# Reading a nanobody interface with a BrnT family toxin

The target is a bacterial toxin of the BrnT family. The site of interest spans helices, strands and loops, and mixes hydrophobic side chains with charged ones.

Target sequence: MDHRSDSTAFEWDEANRDKNRTKHDVTDSESEQVFFNRPFVTDADEQHSENEVGYYALGRTNTGRRLFISYTIRGETVRVISARGMTSPERKEYEHATAEALETDSEV

Starting nanobody (VHH) sequence: QVQLVETGGGLVQPGGSLRLSCTASGFTFSRYAMNWVRQAPGKGLEWLSSIQGVPAIKTYADSVKGRFTISRDNAKNTLYLQMNSLQPDDTAVYFCAREPRYSFRFGMDYWGQGTQVTVSS

Folding the sequences together gives this model.
């Protein structure tokens, strides 16, 4: 299921477009893919909740690249702040979700 | 125990509108993607729409895009489907369904009992 054609799901402007490609070699398209692939792990990021609630996501691109995404929600759209490869603790968190997904699928 | 209860079905004329609700209990609603699926008489299940928990990214089947709108109110543990421009082909039992929190394949682990929608002159 490819839903990247729904541009209303993400907000890209001059401040954040292409930033993560330049800084971390992560394209804007790769950042979007994370939200449509599974497993997908997300939660509030308490360290960024001063004036705007921040969130993080852990997931995969269509090619399997494992990324950390920092984002906010504006209305019904996602605004990506930062996108980069996962750190070691982040990979461990994501591997737990992956293990649960494998158990769920094998029980079918 | 997980429960999903649909309401809001009924009889409506072609071109009319209905809003379905699904009240959830027994789990942390905001952490789960939720779906609407329908079954027309004598036919199989047809997936209609999905909404993630947070962020609330929405997806739609081509057959309903532009006419149906999925939404959720996490504070009220309620999933909604606004259906506009209804036609006789939309006649079906409508189910809300929960996705497992983590899975590599698309599927539903819990279903409501369904609510009947009938579109007829």
């Amino acid at each position: 299921m490819d839903h990247r054609s729904d541009s209303t799901a993400f907000e890209w402007d001059e401040a954040n477009r292409d930033k993560n490609r330049t800084k971390h070699d992560v394209t804007d398209s790769e950042s979007e893919q994370v939200f449509f692939n599974r497993p997908f792990v997300t939660d509030a990021d308490e360290q960024h909740s001063e004036n705007e609630v921040g969130y993080y996501a852990l997931g995969r691109t269509n090619t399997g690249r494992r990324l950390f995404i920092s984002y906010t929600i504006r209305g019904e759209t996602v605004r990506v702040i930062s996108a980069r490869g996962m750190t070691s603790p982040e990979r461990k968190e994501y591997e737990h979700a992956t293990a649960e997904a494998l158990e769920t699928d094998s029980e079918v | 125990q997980v429960q999903l209860v649909e309401t809001g079905g009924g009889l409506v004329q072609p071109g009319g509108s209905l809003r379905l609700s699904c009240t959830a209990s027994g789990f942390t609603f905001s952490r789960y993607a939720m779906n609407w699926v329908r079954q027309a008489p004598g036919k199989g299940l047809e997936w209609l729409s999905s909404i993630q928990g947070v962020p609330a990214i929405k997806t739609y089947a081509d057959s309903v895009k532009g006419r149906f709108t999925i939404s959720r109110d996490n504070a009220k543990n309620t999933l909604y489907l606004q259906m506009n421009s209804l036609q006789p082909d939309d006649t079906a039992v409508y189910f809300c369904a929960r996705e497992p929190r983590y899975s590599f394949r698309f599927g539903m682990d819990y279903w409501g009992q369904g609510t009947q929608v009938t579109v007829s002159s």

All structures and binding effects here are predicted by computation, and none is measured in a laboratory. Each variant is made from the best design so far, called the working design, and compared with it. Numbering runs sequentially along each chain and follows no antibody scheme. Toxin residues are marked "target", and all others belong to the nanobody, whose binding loops are CDR1, CDR2 and CDR3.

## 1. P100I

Problem: P100 in CDR3 rests against target T104. Does P100I improve the modelled fit at the interface?

Solution: No, predicted binding is about the same, so proline stays. Isoleucine only grazes target D105. Nearby, Y102 and F104 gain some contacts and lose others, changes that may cancel out.

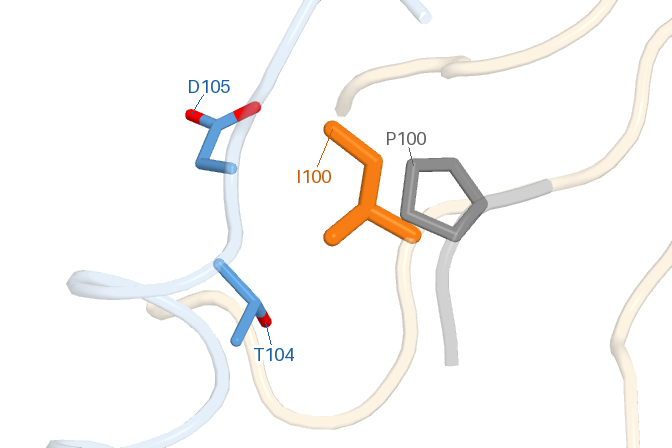
P100I beside target T104 and D105, with the old side chain gray, the new one orange and target residues blue. Each close-up shows one of several predicted models, with close polar atoms joined by dashes; a bond that most other predictions lack is treated as absent in the text.

## 2. Y102W

Problem: Y102 in CDR3 lies against target V41, A97, E100 and A101. Is Y102W an improvement in predicted binding?

Solution: No, it is a predicted regression, and tyrosine stays. The variant has no reliable pose, perhaps because tryptophan's double ring fits this space poorly.

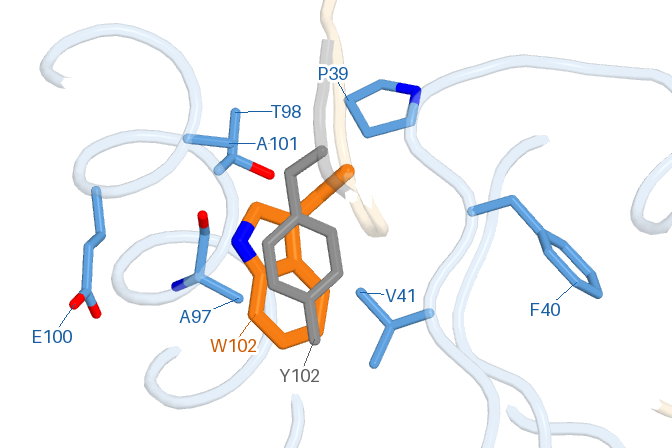
Y102W among target residues including V41, A97, E100 and A101.

## 3. T59A and S103A

Problem: T59 in CDR2 brushes target F36, and S103 in CDR3 hydrogen-bonds to target D105. Does predicted binding survive T59A with S103A intact?

Solution: No, it is expected to weaken, and neither swap is kept. The nanobody's placement becomes uncertain. Losing the serine hydroxyl is a plausible cause, but the pair does not isolate it.

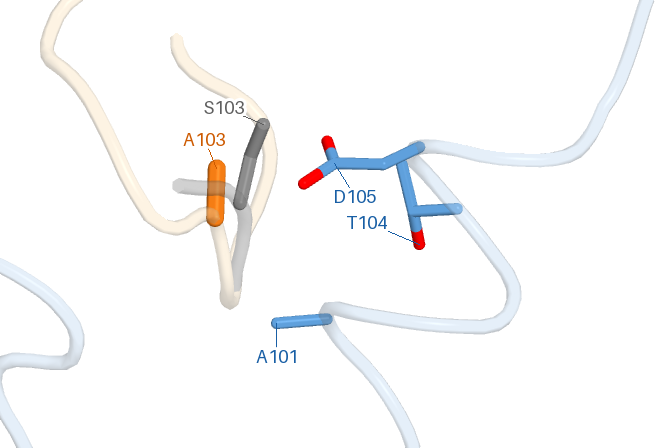
S103A near target A101, T104 and D105.

## 4. V54Y and F104K

Problem: V54 in CDR2 touches target Y55. F104 in CDR3 nestles among target P39, T98, A101 and L102, with a backbone hydrogen bond to target D105. Suppose V54Y and F104K are introduced. What happens to binding?

Solution: It is predicted to weaken, so both are dropped. No dependable pose emerges. A charged lysine probably suits the largely nonpolar patch poorly, though the bulkier tyrosine could also contribute.

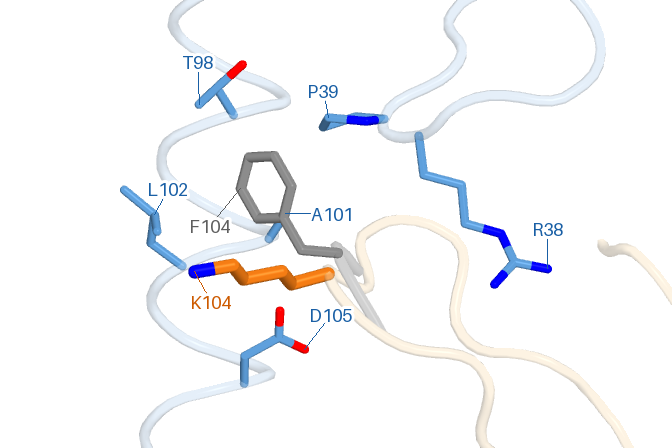
F104K, overlaid on the earlier design's pose, near target P39, T98, A101 and L102.

## 5. G107S

Problem: G107 in CDR3 has no steady contact with the target. Does G107S make for a better modelled interface?

Solution: Yes, predicted binding improves, and G107S enters the working design. Serine makes no steady contact either, so contacts do not explain the gain. It may restrain the loop more than glycine does.

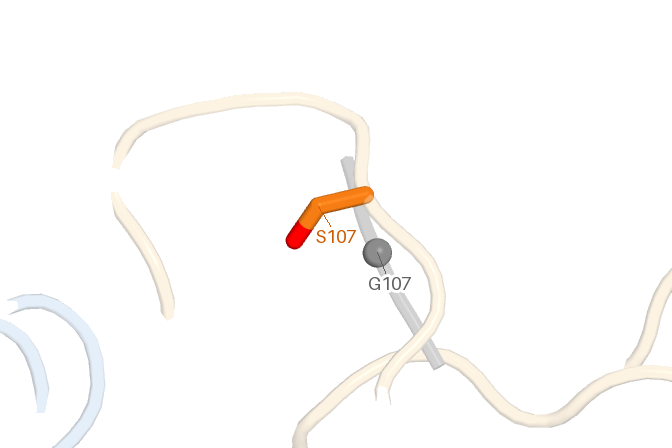
G107S, with no target residue close enough to draw.

## 6. Y102F and F106I

Problem: Y102 now meets target P39, V41, A97, E100 and A101, while F106 in CDR3 leans on target R38. Does Y102F with F106I represent an improvement?

Solution: No, computed binding is neither better nor worse, and the working design stands. F102 keeps the same partners and adds a backbone hydrogen bond to target T104, and F104 settles against target D105. I106 hardly reaches target R38. The swaps could each be neutral or could offset one another.

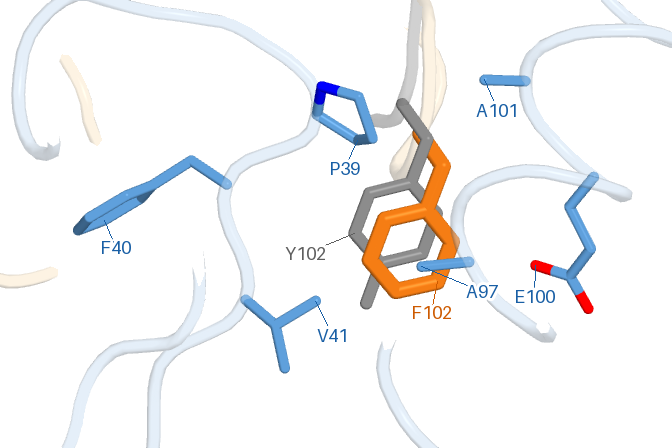
Y102F with target P39, F40, V41, A97, E100 and A101.

## 7. E99D

Problem: E99 in CDR3 forms a salt bridge with target R38. Does modelled binding come through E99D intact?

Solution: No, it weakens in the prediction, so glutamate stays. The variant cannot be placed with confidence. Aspartate keeps the charge but is one carbon shorter, which suggests that reach matters to this bridge.

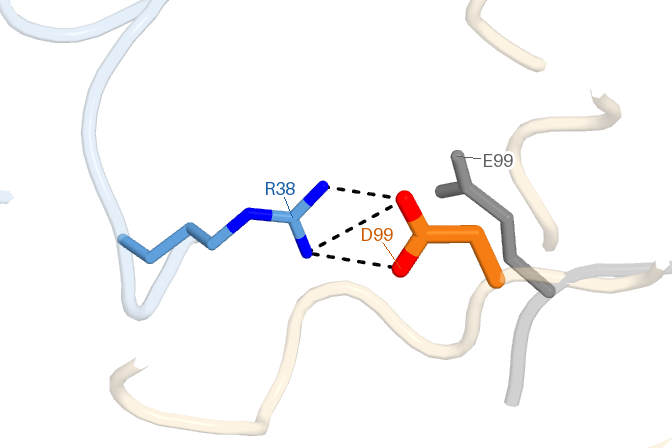
E99D beside target R38.

## 8. S103R

Problem: S103 hydrogen-bonds to target D105. Suppose S103R is introduced. How does binding respond?

Solution: It is predicted to weaken sharply, and serine stays. There is no trustworthy pose to inspect. Arginine could in principle pair with the aspartate, but it may be too long here, or be repelled by target R38.

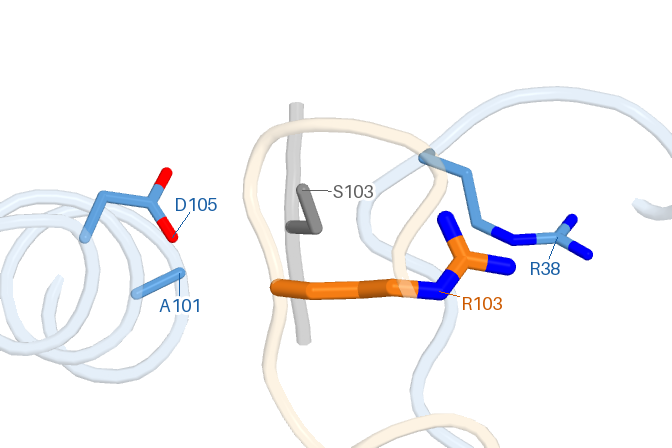
S103R near target R38, A101 and D105.

## 9. P100S

Problem: P100 still rests on target T104. Does P100S improve modelled complementarity?

Solution: No, predicted binding is far worse, and the swap is set aside. The pose becomes uncertain. Replacing rigid proline with serine may loosen this version of CDR3 as well as remove nonpolar contact.

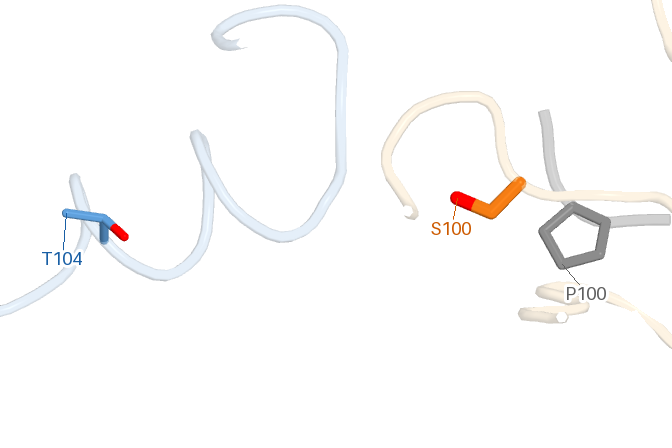
P100S beside target T104.

## 10. F106G

Problem: The ring of F106 lies against target R38. Is F106G an improvement in predicted binding?

Solution: Yes, a large predicted improvement, and F106G joins the working design. Glycine only skims target R38, while T59 now presses against target F36. Removing the ring may relieve crowding, or glycine may let the loop bend into a more suitable shape.

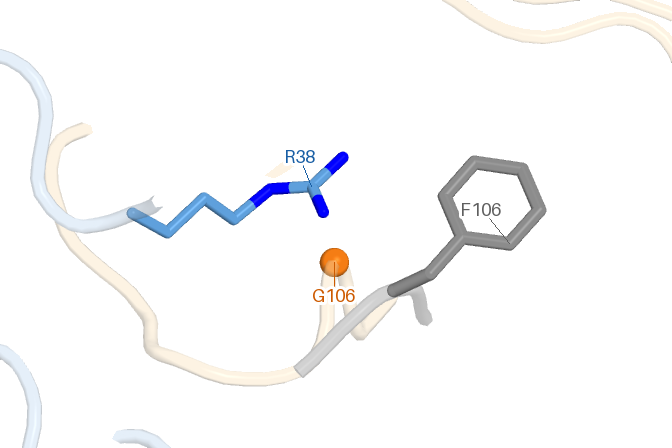
F106G beside target R38.

## 11. F104V

Problem: F104 covers target P39, T98, A101 and L102 and has a backbone hydrogen bond to target D105. Does predicted binding survive F104V intact?

Solution: No, it is expected to fall steeply, so phenylalanine stays. Valine keeps the hydrogen bond but no longer reaches target P39 or T98. Y102 also loses target P39, E100 and A101, although Q52 gains target F40. The patch seems to need size as well as hydrophobicity.

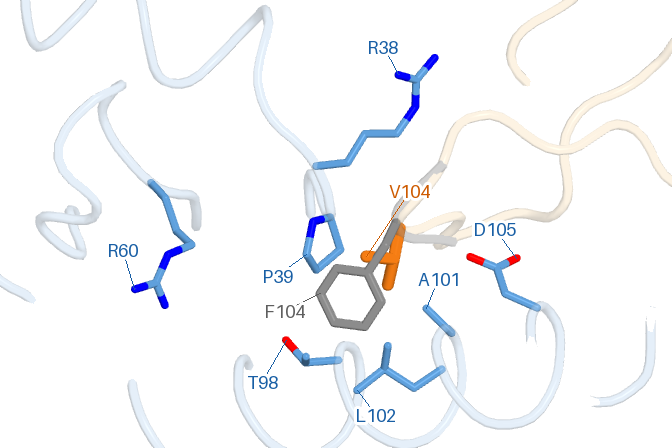
F104V among target residues including P39, T98, A101, L102 and D105.

## 12. Q52G and P100S

Problem: Q52 in CDR2, hydrogen-bonded to the backbone of target F35 in the starting design, now has no steady contact. P100 touches target T104. Suppose Q52G and P100S are introduced together. What happens to binding?

Solution: It is predicted to improve, and both swaps are carried forward. G52 has no steady contact and S100 only brushes target T104, so contacts offer no explanation. P100S alone fares badly in variant 9, which suggests that Q52G, the intervening F106G or both change what position 100 tolerates.

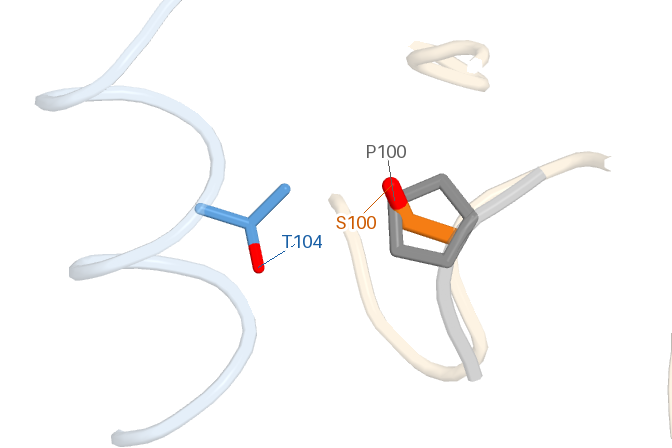
P100S next to target T104.

## 13. G53V

Problem: G53 in CDR2 makes no lasting contact with the target. Does G53V improve the modelled fit?

Solution: No, predicted binding worsens greatly, and glycine stays. No reliable pose is found. Branched valine may disfavor a backbone turn that presents V54 and P55 to the target.

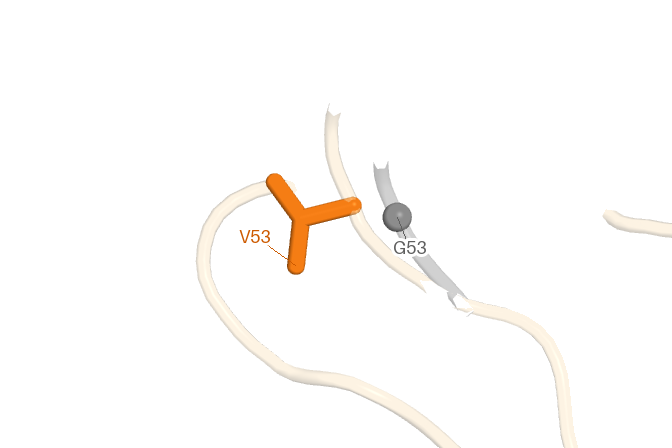
G53V, with no target residue near enough to show.

## 14. S103A

Problem: S103 now sits against target T104. Does S103A on its own represent an improvement?

Solution: No, it is a large predicted regression, and serine is retained. The pose shifts, alanine just grazes target R38, and Y102 loses target V41, A97 and E100. The serine hydroxyl may help hold the loop so that its aromatic neighbor stays seated.

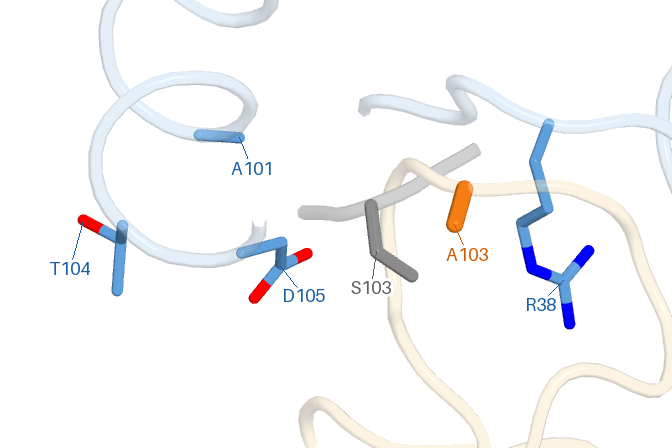
S103A with target R38, A101, T104 and D105.

## 15. S100I

Problem: S100 makes only glancing contact with target T104. Does predicted binding hold up under S100I?

Solution: Yes, it is computed to be about the same, and the working design keeps serine. Isoleucine makes fuller contact with target T104, so that contact apparently adds little by itself.

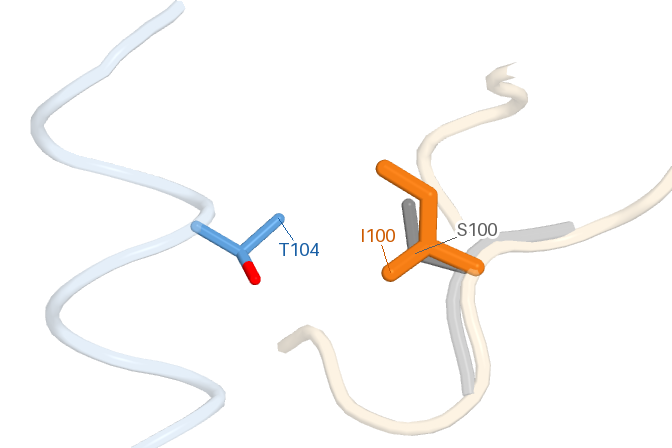
S100I beside target T104.

## 16. N35G and G106S

Problem: N35 in CDR1 has no steady target contact, and G106 skims target R38. Suppose N35G and G106S are introduced. What becomes of binding?

Solution: It is predicted to be much weaker, and neither swap is kept. Contacts at both positions stay as they are, but Y102 loses target P39. Position 106 may need glycine's flexibility, or N35 may support the loops from within, and this pair cannot separate the two.

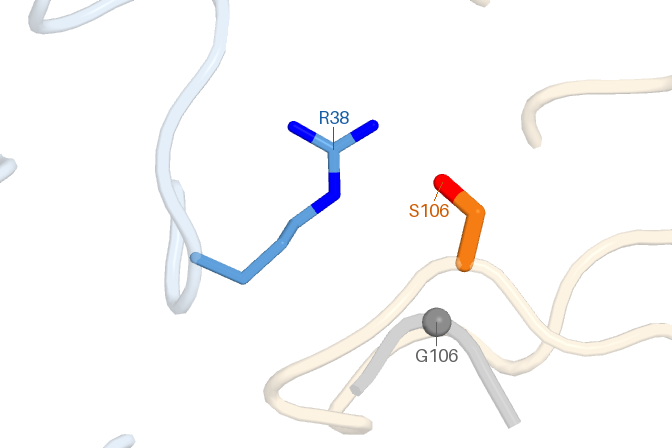
G106S beside target R38.

## 17. E99W and Y102I

Problem: E99 pairs with target R38. Y102 contacts target P39, V41, A97, E100 and A101, with a backbone hydrogen bond to target T104. Do E99W and Y102I improve modelled complementarity?

Solution: No, predicted binding is far worse, and both are dropped. The variant has no convincing pose. One swap removes the salt bridge's negative charge and the other a broadly contacting ring, so either could be responsible.

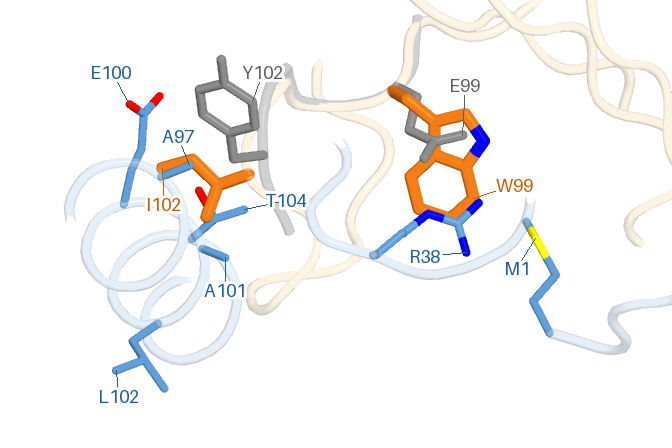
Y102I and E99W, overlaid on the earlier design's pose, with target residues including R38, A97, E100 and A101.

## 18. Y102F

Problem: Y102 spans target P39 and V41 and the helix bearing target A97, E100 and A101. Is Y102F alone an improvement in predicted binding?

Solution: No, it is a large predicted regression, so tyrosine stays. Phenylalanine rests only on target A97 and forms a backbone-to-backbone hydrogen bond with target A101. K58 also loses its salt bridge to target E76. The hydroxyl seems important in this setting, though variant 6 tolerates its loss alongside F106I in an earlier working design.

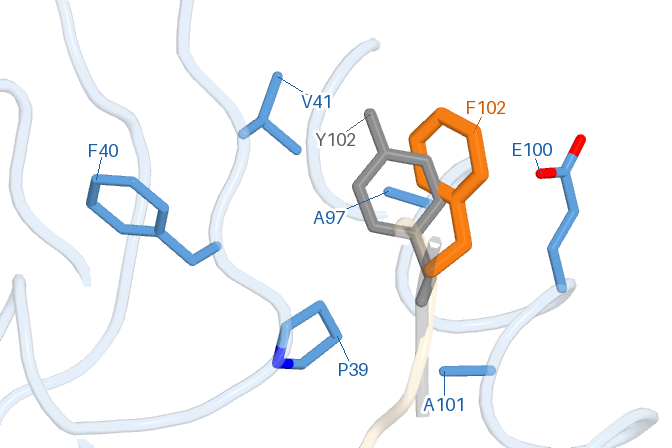
Y102F amid target P39, F40, V41, A97, E100 and A101.

## 19. Y102H

Problem: Y102 has the same partners, including target V41 and A97. Does predicted binding survive Y102H intact?

Solution: No, it is expected to weaken greatly, and tyrosine is retained. The nanobody's position becomes uncertain. Histidine's smaller, more polar ring probably covers this surface less well.

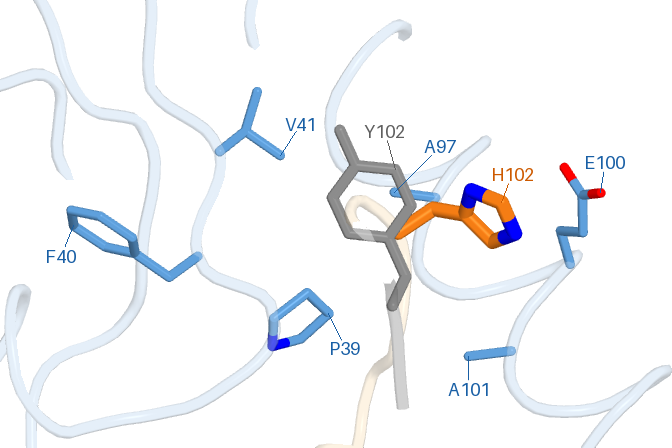
Y102H with target P39, F40, V41, A97, E100 and A101.

## What the predictions favor

The best design overall carries Q52G, P100S, F106G and G107S. Its predicted binding is far better than that of the starting design, and its interface is modelled with moderate confidence.

Final sequence: QVQLVETGGGLVQPGGSLRLSCTASGFTFSRYAMNWVRQAPGKGLEWLSSIGGVPAIKTYADSVKGRFTISRDNAKNTLYLQMNSLQPDDTAVYFCARESRYSFRGSMDYWGQGTQVTVSS

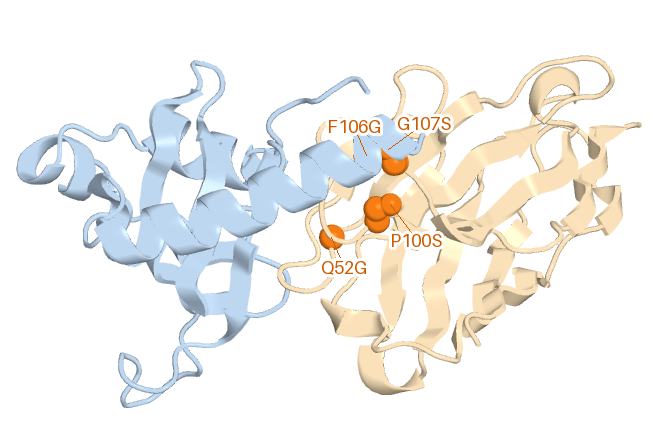
The whole final complex, with the target pale blue, the binder pale orange and side chains that differ from the start as orange spheres.

In CDR3, the predictions favor glutamate at 99 to reach target R38, tyrosine at 102 to span target P39, V41 and the helix around target A97, and phenylalanine at 104 to cover target P39, T98, A101 and L102. Between the two rings, they favor a small, hydroxyl-bearing serine at 103.

CDR2 supplies the other main part of the modelled interface. Nonpolar V54, P55 and I57 cover a hydrophobic patch that includes target F35, F36, F40, Y55 and V78, while T59 touches target F36 and K58 pairs with target E76. No variant changes any of these alone, so their roles are inferred from contacts.

Positions with little or no target contact also matter, probably through loop shape. The predictions favor glycine at 53 and 106 and serine at 107, with G52 supported only as part of a pair and the choice at 100 depending on its surroundings. They argue against shortening the acid at 99, replacing either ring at 102 or 104, exchanging the serine at 103, or adding bulk at 53 or 106.